Interviewer: The target is a sarcosine oxidase subunit gamma family protein from Hyphomicrobiales.

Target sequence: MADIALAERRQKQGGRKAAAGNVTLTAASPASRLALRAPEPSLGPLSRALGMTLPTTAKTSATSANRRRHSLWLGPDEWLVIDENGADLVAECATSNSLCSAVDVSHRNVAILVDGVGAAACINAGCPQDLSLETFPAGGCSRTVLGKIEVVLFRTAETAFRVEVWRSFSDYAWDFLEDAARDS

Starting binder: GREFGEKFRRKLGNPRLEELLEQLEDVHDKSSNPATASEEVFARERSLQEQWIAAVEADPDFDRRFRER

Predicted starting complex, target first:
Amino acid sequence: MADIALAERRQKQGGRKAAAGNVTLTAASPASRLALRAPEPSLGPLSRALGMTLPTTAKTSATSANRRRHSLWLGPDEWLVIDENGADLVAECATSNSLCSAVDVSHRNVAILVDGVGAAACINAGCPQDLSLETFPAGGCSRTVLGKIEVVLFRTAETAFRVEVWRSFSDYAWDFLEDAARDS
Amino acid sequence: GREFGEKFRRKLGNPRLEELLEQLEDVHDKSSNPATASEEVFARERSLQEQWIAAVEADPDFDRRFRER
């Protein structure tokens, strides 16, 4: 417990950064995260409870009015919801009184922000998915791979990405992206 | 797209990963196009990604090849 709390405080305090080539890597600030599965009839009530639309078009996202909450489509009945203000997303889903699986994954994941004109090329060094703006525009998201690990990739702007990764793989992801950034 | 596949393929040096990349390009084109997207396409996309991870884990030189440029 003490080691986990210390790691969280370091993430909050500094946001690790590295810059190489045309890319900046930043450890994202803490956020709450919800792994959500739900059938179609629950989407209306859940969207109202969460204050935002759960997108139903594949590989798309929705963003709340205050731009601090994002819902990412991961599959026909699956979303990742990220709240940068740290809201209790499970509690909010419970107010919908609708059938769903709502799991708090805030502590399982961390995120690396990849920014710059070289960002897509940097990620593509280990991600076998076309990241051109034509096929993966801003707002696009995908459960995919980076090297040997699974990630959730979210394009937040033309040259900006959020890479969600399990905490236990964060050092691998960081080192891989830092090495790739030197070559981009 | 085609440019993505050629760049990545040059770094692979692994026939299994090269085969998987080709299949991933195809399935991703289908999953990103509303006219061809379906639950079957999404399931195949997930399956190919799992096979990719397994193939990378079975390839002891994967990380070295990506660092050599």

Designer: Every structure and outcome here is a computed prediction, with no binding measurements behind it.

Interviewer: The first design puts glutamate in place of Val56, which sits in the binder's third helix and rests against the target's Lys148. What is the impact on binding strength?

Designer: Predicted binding strength decreases sharply, and the binder has no reliable placement. Glutamate could in principle pair with lysine, but this spot probably needs nonpolar contact with the lysine's hydrocarbon stem. The starting binder remains our template, the best design so far.

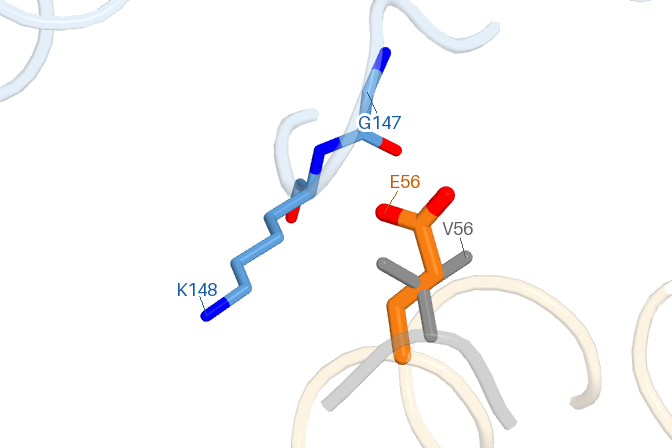
Glutamate in place of Val56 near the target's Gly147 and Lys148, with the old side chain gray, the new one orange and target residues blue. These views use one predicted model apiece and draw its polar contacts as dashes; the text goes by what most predictions agree on, which may be fewer bonds.

Interviewer: Lys11, in the binder's first helix, has no consistent target contact. Does arginine in its place reduce binding?

Designer: No, predicted binding holds. Arginine only grazes the target's Ala125, so this charge-preserving substitution seems to add little. The template keeps lysine.

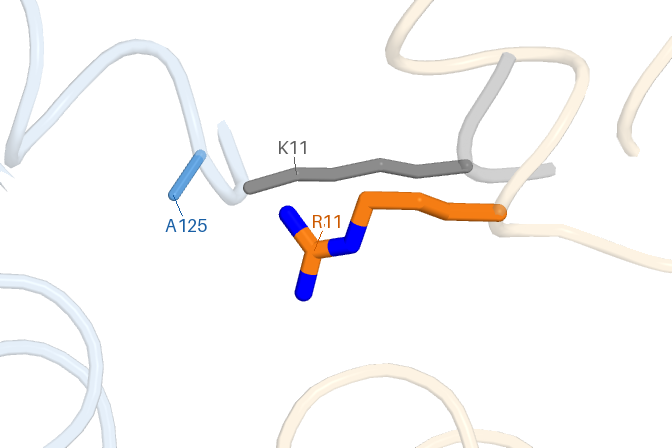
Arginine in place of Lys11, near the target's Ala125.

Interviewer: Take asparagine in place of Gly1 with tyrosine in place of Arg46. The terminal glycine brushes the target's Asp130, while the third-helix arginine forms a salt bridge with its Glu78 but lies near its positive Arg143. Does the pair damage binding?

Designer: It doesn't; modelled binding is stable. Asparagine hydrogen-bonds to the target's Asp130, tyrosine lies against its Arg143, and the binder's Arg69 pairs with its Asp183. These gains and the relief of repulsion may offset the lost bridge. Neither substitution is kept.

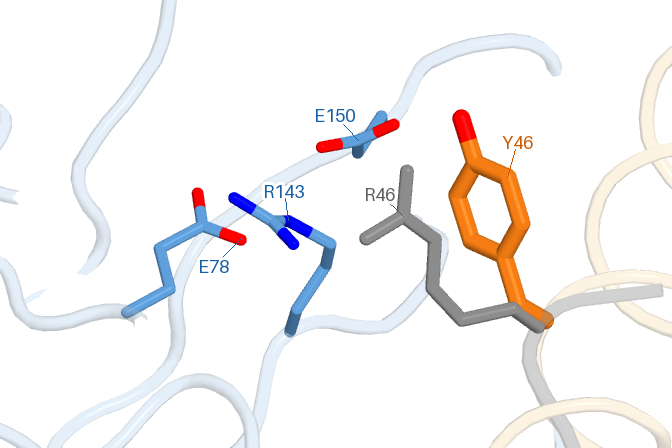
Tyrosine in place of Arg46, with the target's Glu78, Arg143 and Glu150.

Interviewer: The binder's Leu24, in helix two, touches the target's Pro128, and its Glu39, in helix three, touches the target's Pro76. Is tryptophan in place of Leu24, with arginine in place of Glu39, favourable or unfavourable?

Designer: Neither; the prediction looks neutral. Both proline contacts survive, and tryptophan also reaches the target's Val145. The binder's Arg46 and Arg69 gain salt bridges to the target's Glu150 and Asp183, respectively. The contacts don't explain why no benefit follows, and the template is unchanged.

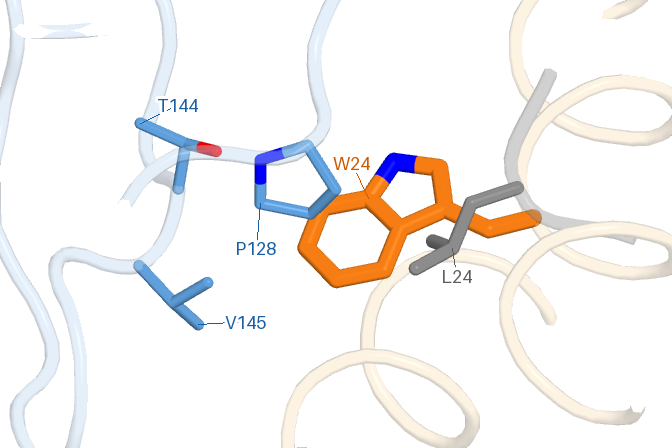
Tryptophan in place of Leu24, with the target's Pro128, Thr144 and Val145.

Interviewer: What is the impact of arginine in place of Gly1 with aspartate in place of Phe42? The glycine skims the target's Asp130, and the third-helix phenylalanine nestles against its Ala58 and Trp73.

Designer: Computed binding strength decreases, so both are dropped. Arginine finds no lasting partner, aspartate only brushes the target's Gly75 and Pro76, and the binder's Ile53 leaves the target's Glu150. Lost aromatic packing is a plausible cause, though the two substitutions aren't separated.

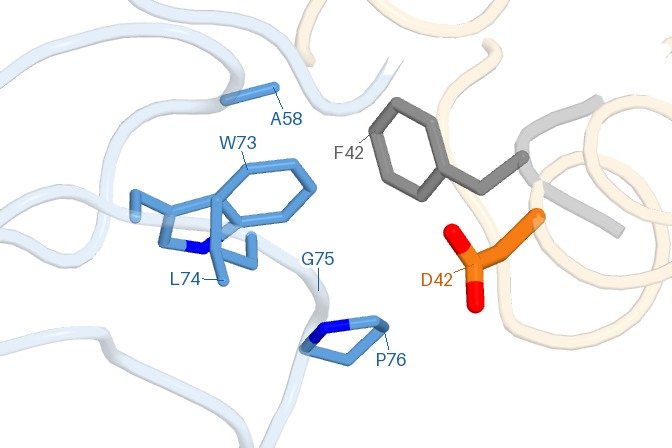
Aspartate in place of Phe42, with the target's Ala58, Trp73, Gly75 and Pro76.

Interviewer: Glu45, in the binder's third helix, makes a salt bridge with the target's Lys59. Does arginine in its place reduce binding?

Designer: Yes, it greatly reduces predicted binding. Arginine hydrogen-bonds to the backbone of the target's Leu74. The binder's Ser32 now meets the target's Lys59, but its Phe42 loses the target's Ala58. Reversing the charge beside a lysine likely costs more than the new contacts return. Glutamate stays.

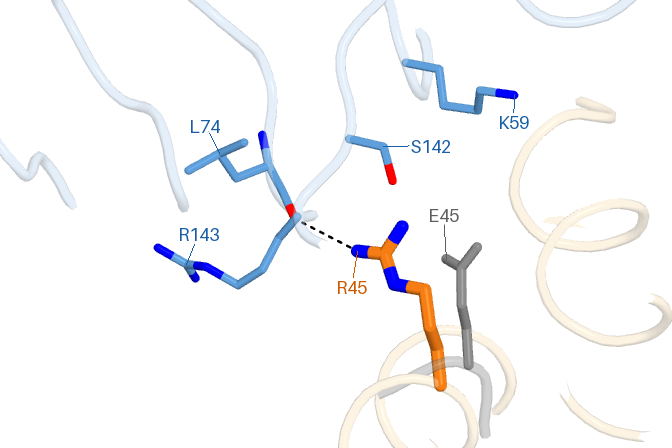
Arginine in place of Glu45, with the target's Lys59, Leu74, Ser142 and Arg143.

Interviewer: Phe66, in the binder's fourth helix, has no regular partner on the target. Assess whether methionine in its place damages binding.

Designer: It doesn't; predicted binding improves. Methionine settles against the target's Phe176, perhaps because a flexible chain fits where a rigid ring cannot. The binder's Arg46 also gains a salt bridge to the target's Glu150. This design becomes the template.

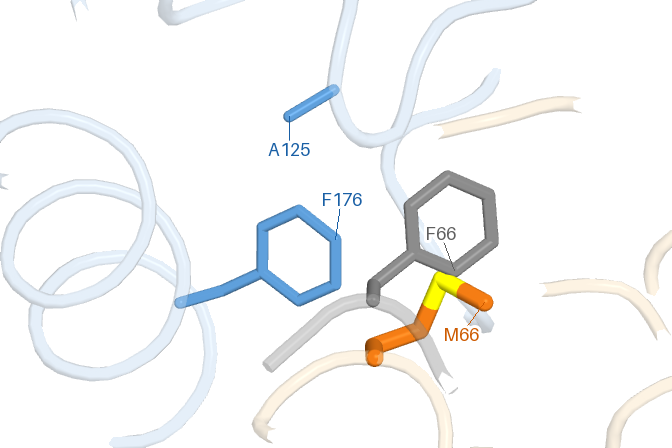
Methionine in place of Phe66, with the target's Ala125 and Phe176.

Interviewer: Gln49, in the binder's third helix, hydrogen-bonds to the backbone of the target's Arg143 and touches its Val145. Is phenylalanine in its place favourable or unfavourable?

Designer: Unfavourable, by the prediction. The ring meets the target's Thr144 and Val145 but cannot make that hydrogen bond. The binder's His28 loses its bond to the backbone of the target's Pro128, and the binder's Arg46 trades the target's Glu150 for Glu78. The ring may be the wrong shape here, and it isn't kept.

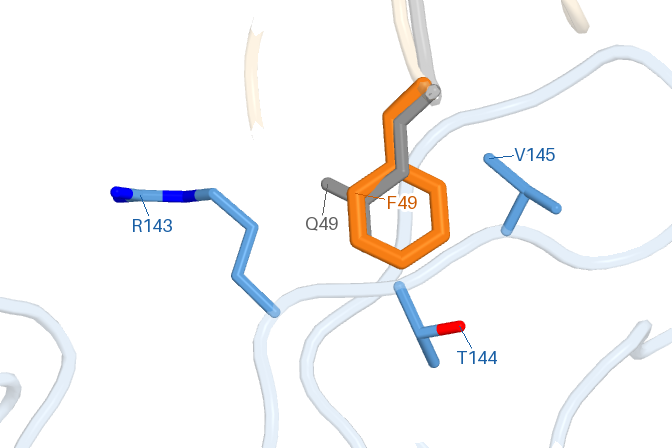
Phenylalanine in place of Gln49, with the target's Arg143, Thr144 and Val145.

Interviewer: In this template, the first-helix Phe4 touches the target's Ala121, while the binder's Phe42 covers the target's Ala58, Trp73 and Pro76. What is the impact of lysine in place of Phe4 with methionine in place of Phe42?

Designer: Expected binding strength decreases. Lysine retains the target's Ala121, but methionine holds only its Trp73. Polar contacts rearrange too, with the binder's Asp63 losing its bridge to the target's Lys148. Thinner packing at position 42 may contribute, but neither substitution is isolated. The template stands.

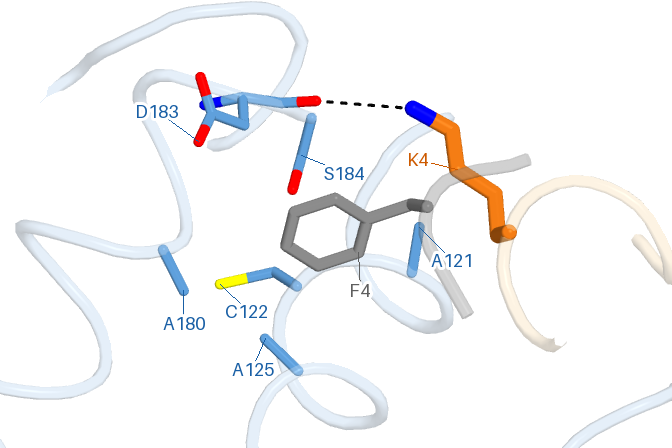
Lysine in place of Phe4, with target residues including Ala121, Ala125 and Asp183.

Interviewer: The binder's Val56 leans on the target's Lys148, and its fourth-helix Asp63 forms a salt bridge with that same lysine. Does lysine in place of both reduce binding?

Designer: Yes, predicted binding falls steeply, and no dependable bound arrangement emerges. Surrounding a target lysine with positive charges probably replaces packing and attraction with repulsion. Neither substitution carries forward.

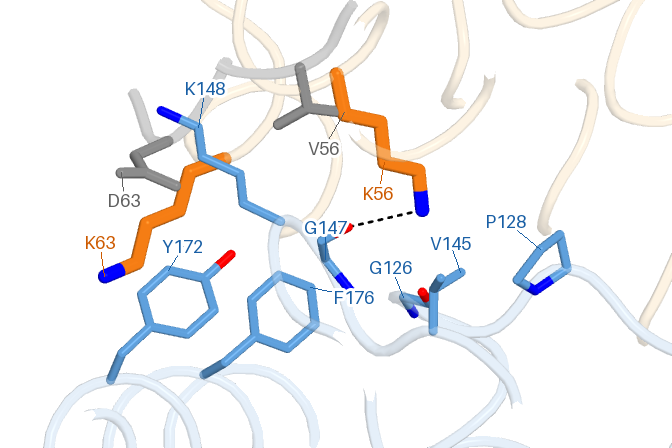
Lysine in place of Val56 and Asp63, with target residues including Gly147, Lys148 and Tyr172.

Interviewer: Consider valine in place of Ser31 with lysine in place of Phe62. The second-helix serine lightly touches the target's Ala58 and Lys59, and the fourth-helix phenylalanine lies over its Gly147. Does this damage binding?

Designer: It does; modelled binding suffers badly. Valine contacts the target's Lys59, but the new lysine finds no stable partner. The binder shifts, losing contact with the target's Ala121 and the hydrogen bond to its Pro128. Glycine leaves backbone exposed for a ring to cover, so losing phenylalanine may matter, although valine could share the blame. Both are discarded.

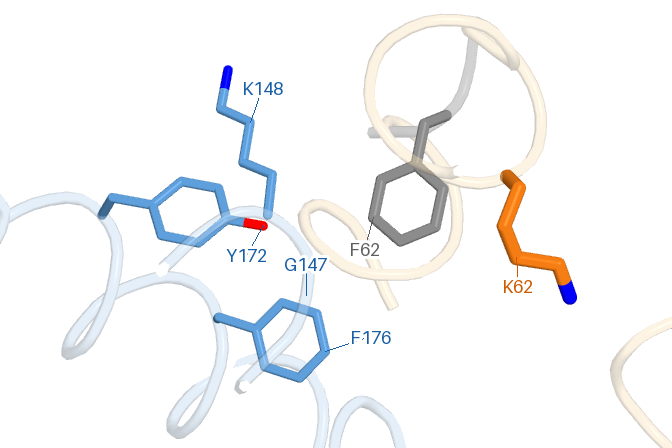
Lysine in place of Phe62, with the target's Gly147, Lys148, Tyr172 and Phe176.

Interviewer: Returning to the binder's contact with the target's Lys148, is aspartate in place of Val56 favourable or unfavourable?

Designer: Unfavourable for predicted binding. Aspartate still sits against that lysine, but without a salt bridge. Together with the glutamate design, this suggests that nonpolar packing matters more here than opposite charge. The template keeps valine.

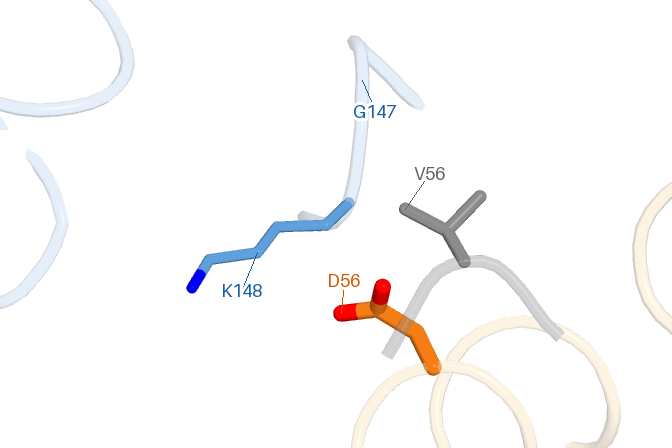
Aspartate in place of Val56, with the target's Gly147 and Lys148.

Interviewer: What is the impact of isoleucine in place of Gln49, the binder residue that bonds to the target's Arg143 backbone and touches its Val145?

Designer: Predicted binding strength increases greatly. Isoleucine fits against the target's Arg143, Thr144, Val145 and Glu150. The binder's His28 now rests on the target's Pro128 and switches its hydrogen bond to the target's Thr144. The binder's Phe8 reaches the target's Phe176, while its Met66 loses that contact and its Phe62 leaves the target's Gly147. Given phenylalanine's result, a compact, branched shape seems to matter beyond hydrophobicity alone. This is the new template.

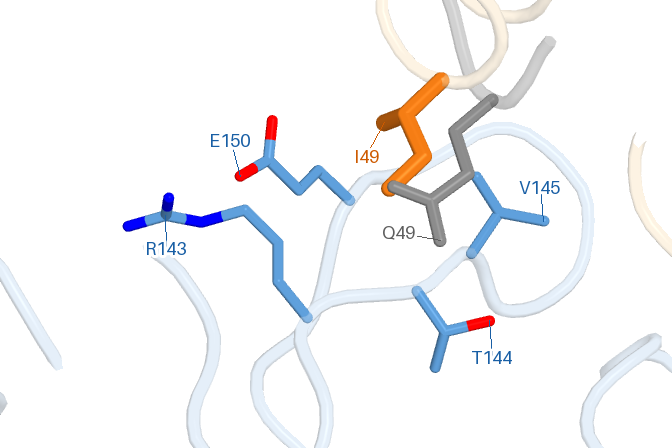
Isoleucine in place of Gln49, with the target's Arg143, Thr144, Val145 and Glu150.

Interviewer: The binder's Phe4 now only skims the target's Asn124 and Ala125. Does tyrosine in its place reduce binding?

Designer: No, computed binding holds. Tyrosine lies against the target's Ala121, Ala125, Asp183 and Ser184. It is unclear why the broader contact brings no gain, and the template stays as it is.

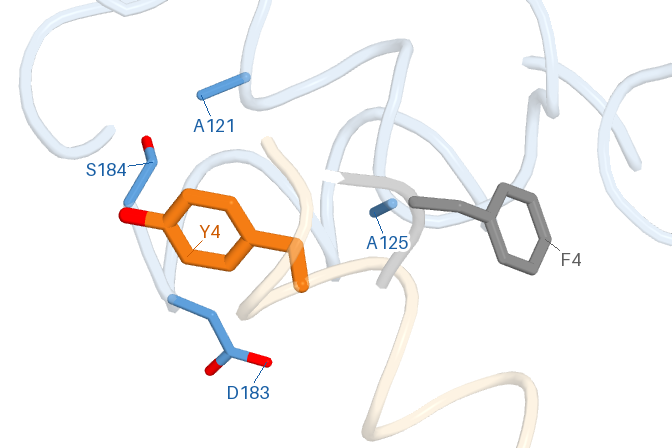
Tyrosine in place of Phe4, with the old binder overlaid on the new pose beside the target's Ala121, Ala125, Asp183 and Ser184.

Interviewer: Now combine tyrosine in place of that lightly engaged Phe4 with leucine in place of Phe8, a first-helix residue touching the target's Gly147 and Phe176. Does that damage binding?

Designer: It doesn't; predicted binding improves. Leucine sits on the target's Gly126, and tyrosine moves to its Pro128, Gln129 and Asp130. The binder's Lys11 forms a salt bridge with the target's Asp183, and its Phe62 and Met66 regain their lost contacts. Since tyrosine alone is neutral, the smaller leucine may let the helices settle differently, though whether it needs tyrosine is untested. Both are kept.

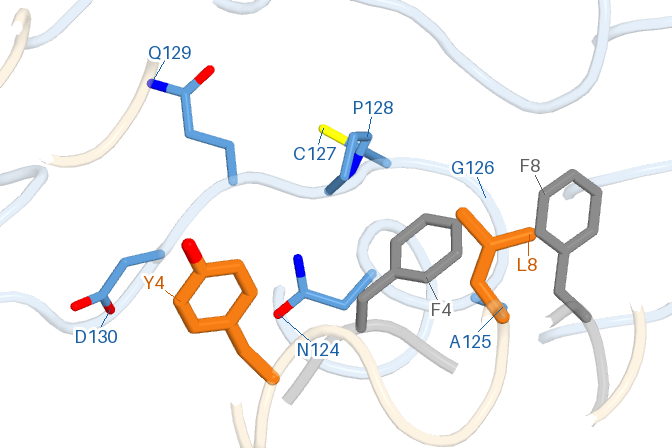
Tyrosine in place of Phe4 and leucine in place of Phe8, with the target's Asn124 through Asp130.

Interviewer: Which design is best overall?

Designer: That last one, which is predicted to bind far better than the start and has a confidently modelled interface. It carries Tyr4, Leu8, Ile49 and Met66: GREYGEKLRRKLGNPRLEELLEQLEDVHDKSSNPATASEEVFARERSLIEQWIAAVEADPDFDRRMRER

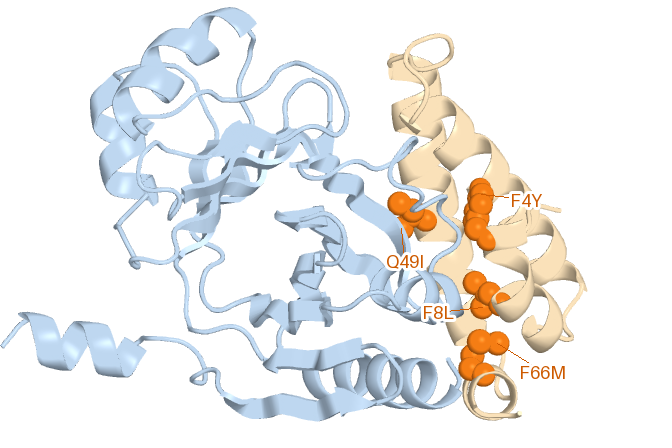
The whole complex, with the target pale blue, the binder pale orange and side chains that differ from the start as orange spheres.

Interviewer: So what does this target want from a binder?

Designer: The predictions favour an interface built around the binder's third helix. That means branched, nonpolar isoleucine at 49 against the target strand around Thr144, valine at 56 against the target's Lys148, and an acidic residue at 45 facing its Lys59. Paired substitutions suggest, less firmly, keeping aromatic rings at binder positions 42 and 62 and aspartate at 63.

Alongside these, they favour flexible methionine at 66 against the target's Phe176, and leucine at 8 with tyrosine at 4 along its Gly126 to Asp130 loop. They argue against charge at 56, a positive side chain at 45 and a bulky ring at 49. Added contacts alone often leave predicted binding unchanged, so shape and charge appear to be the better guides.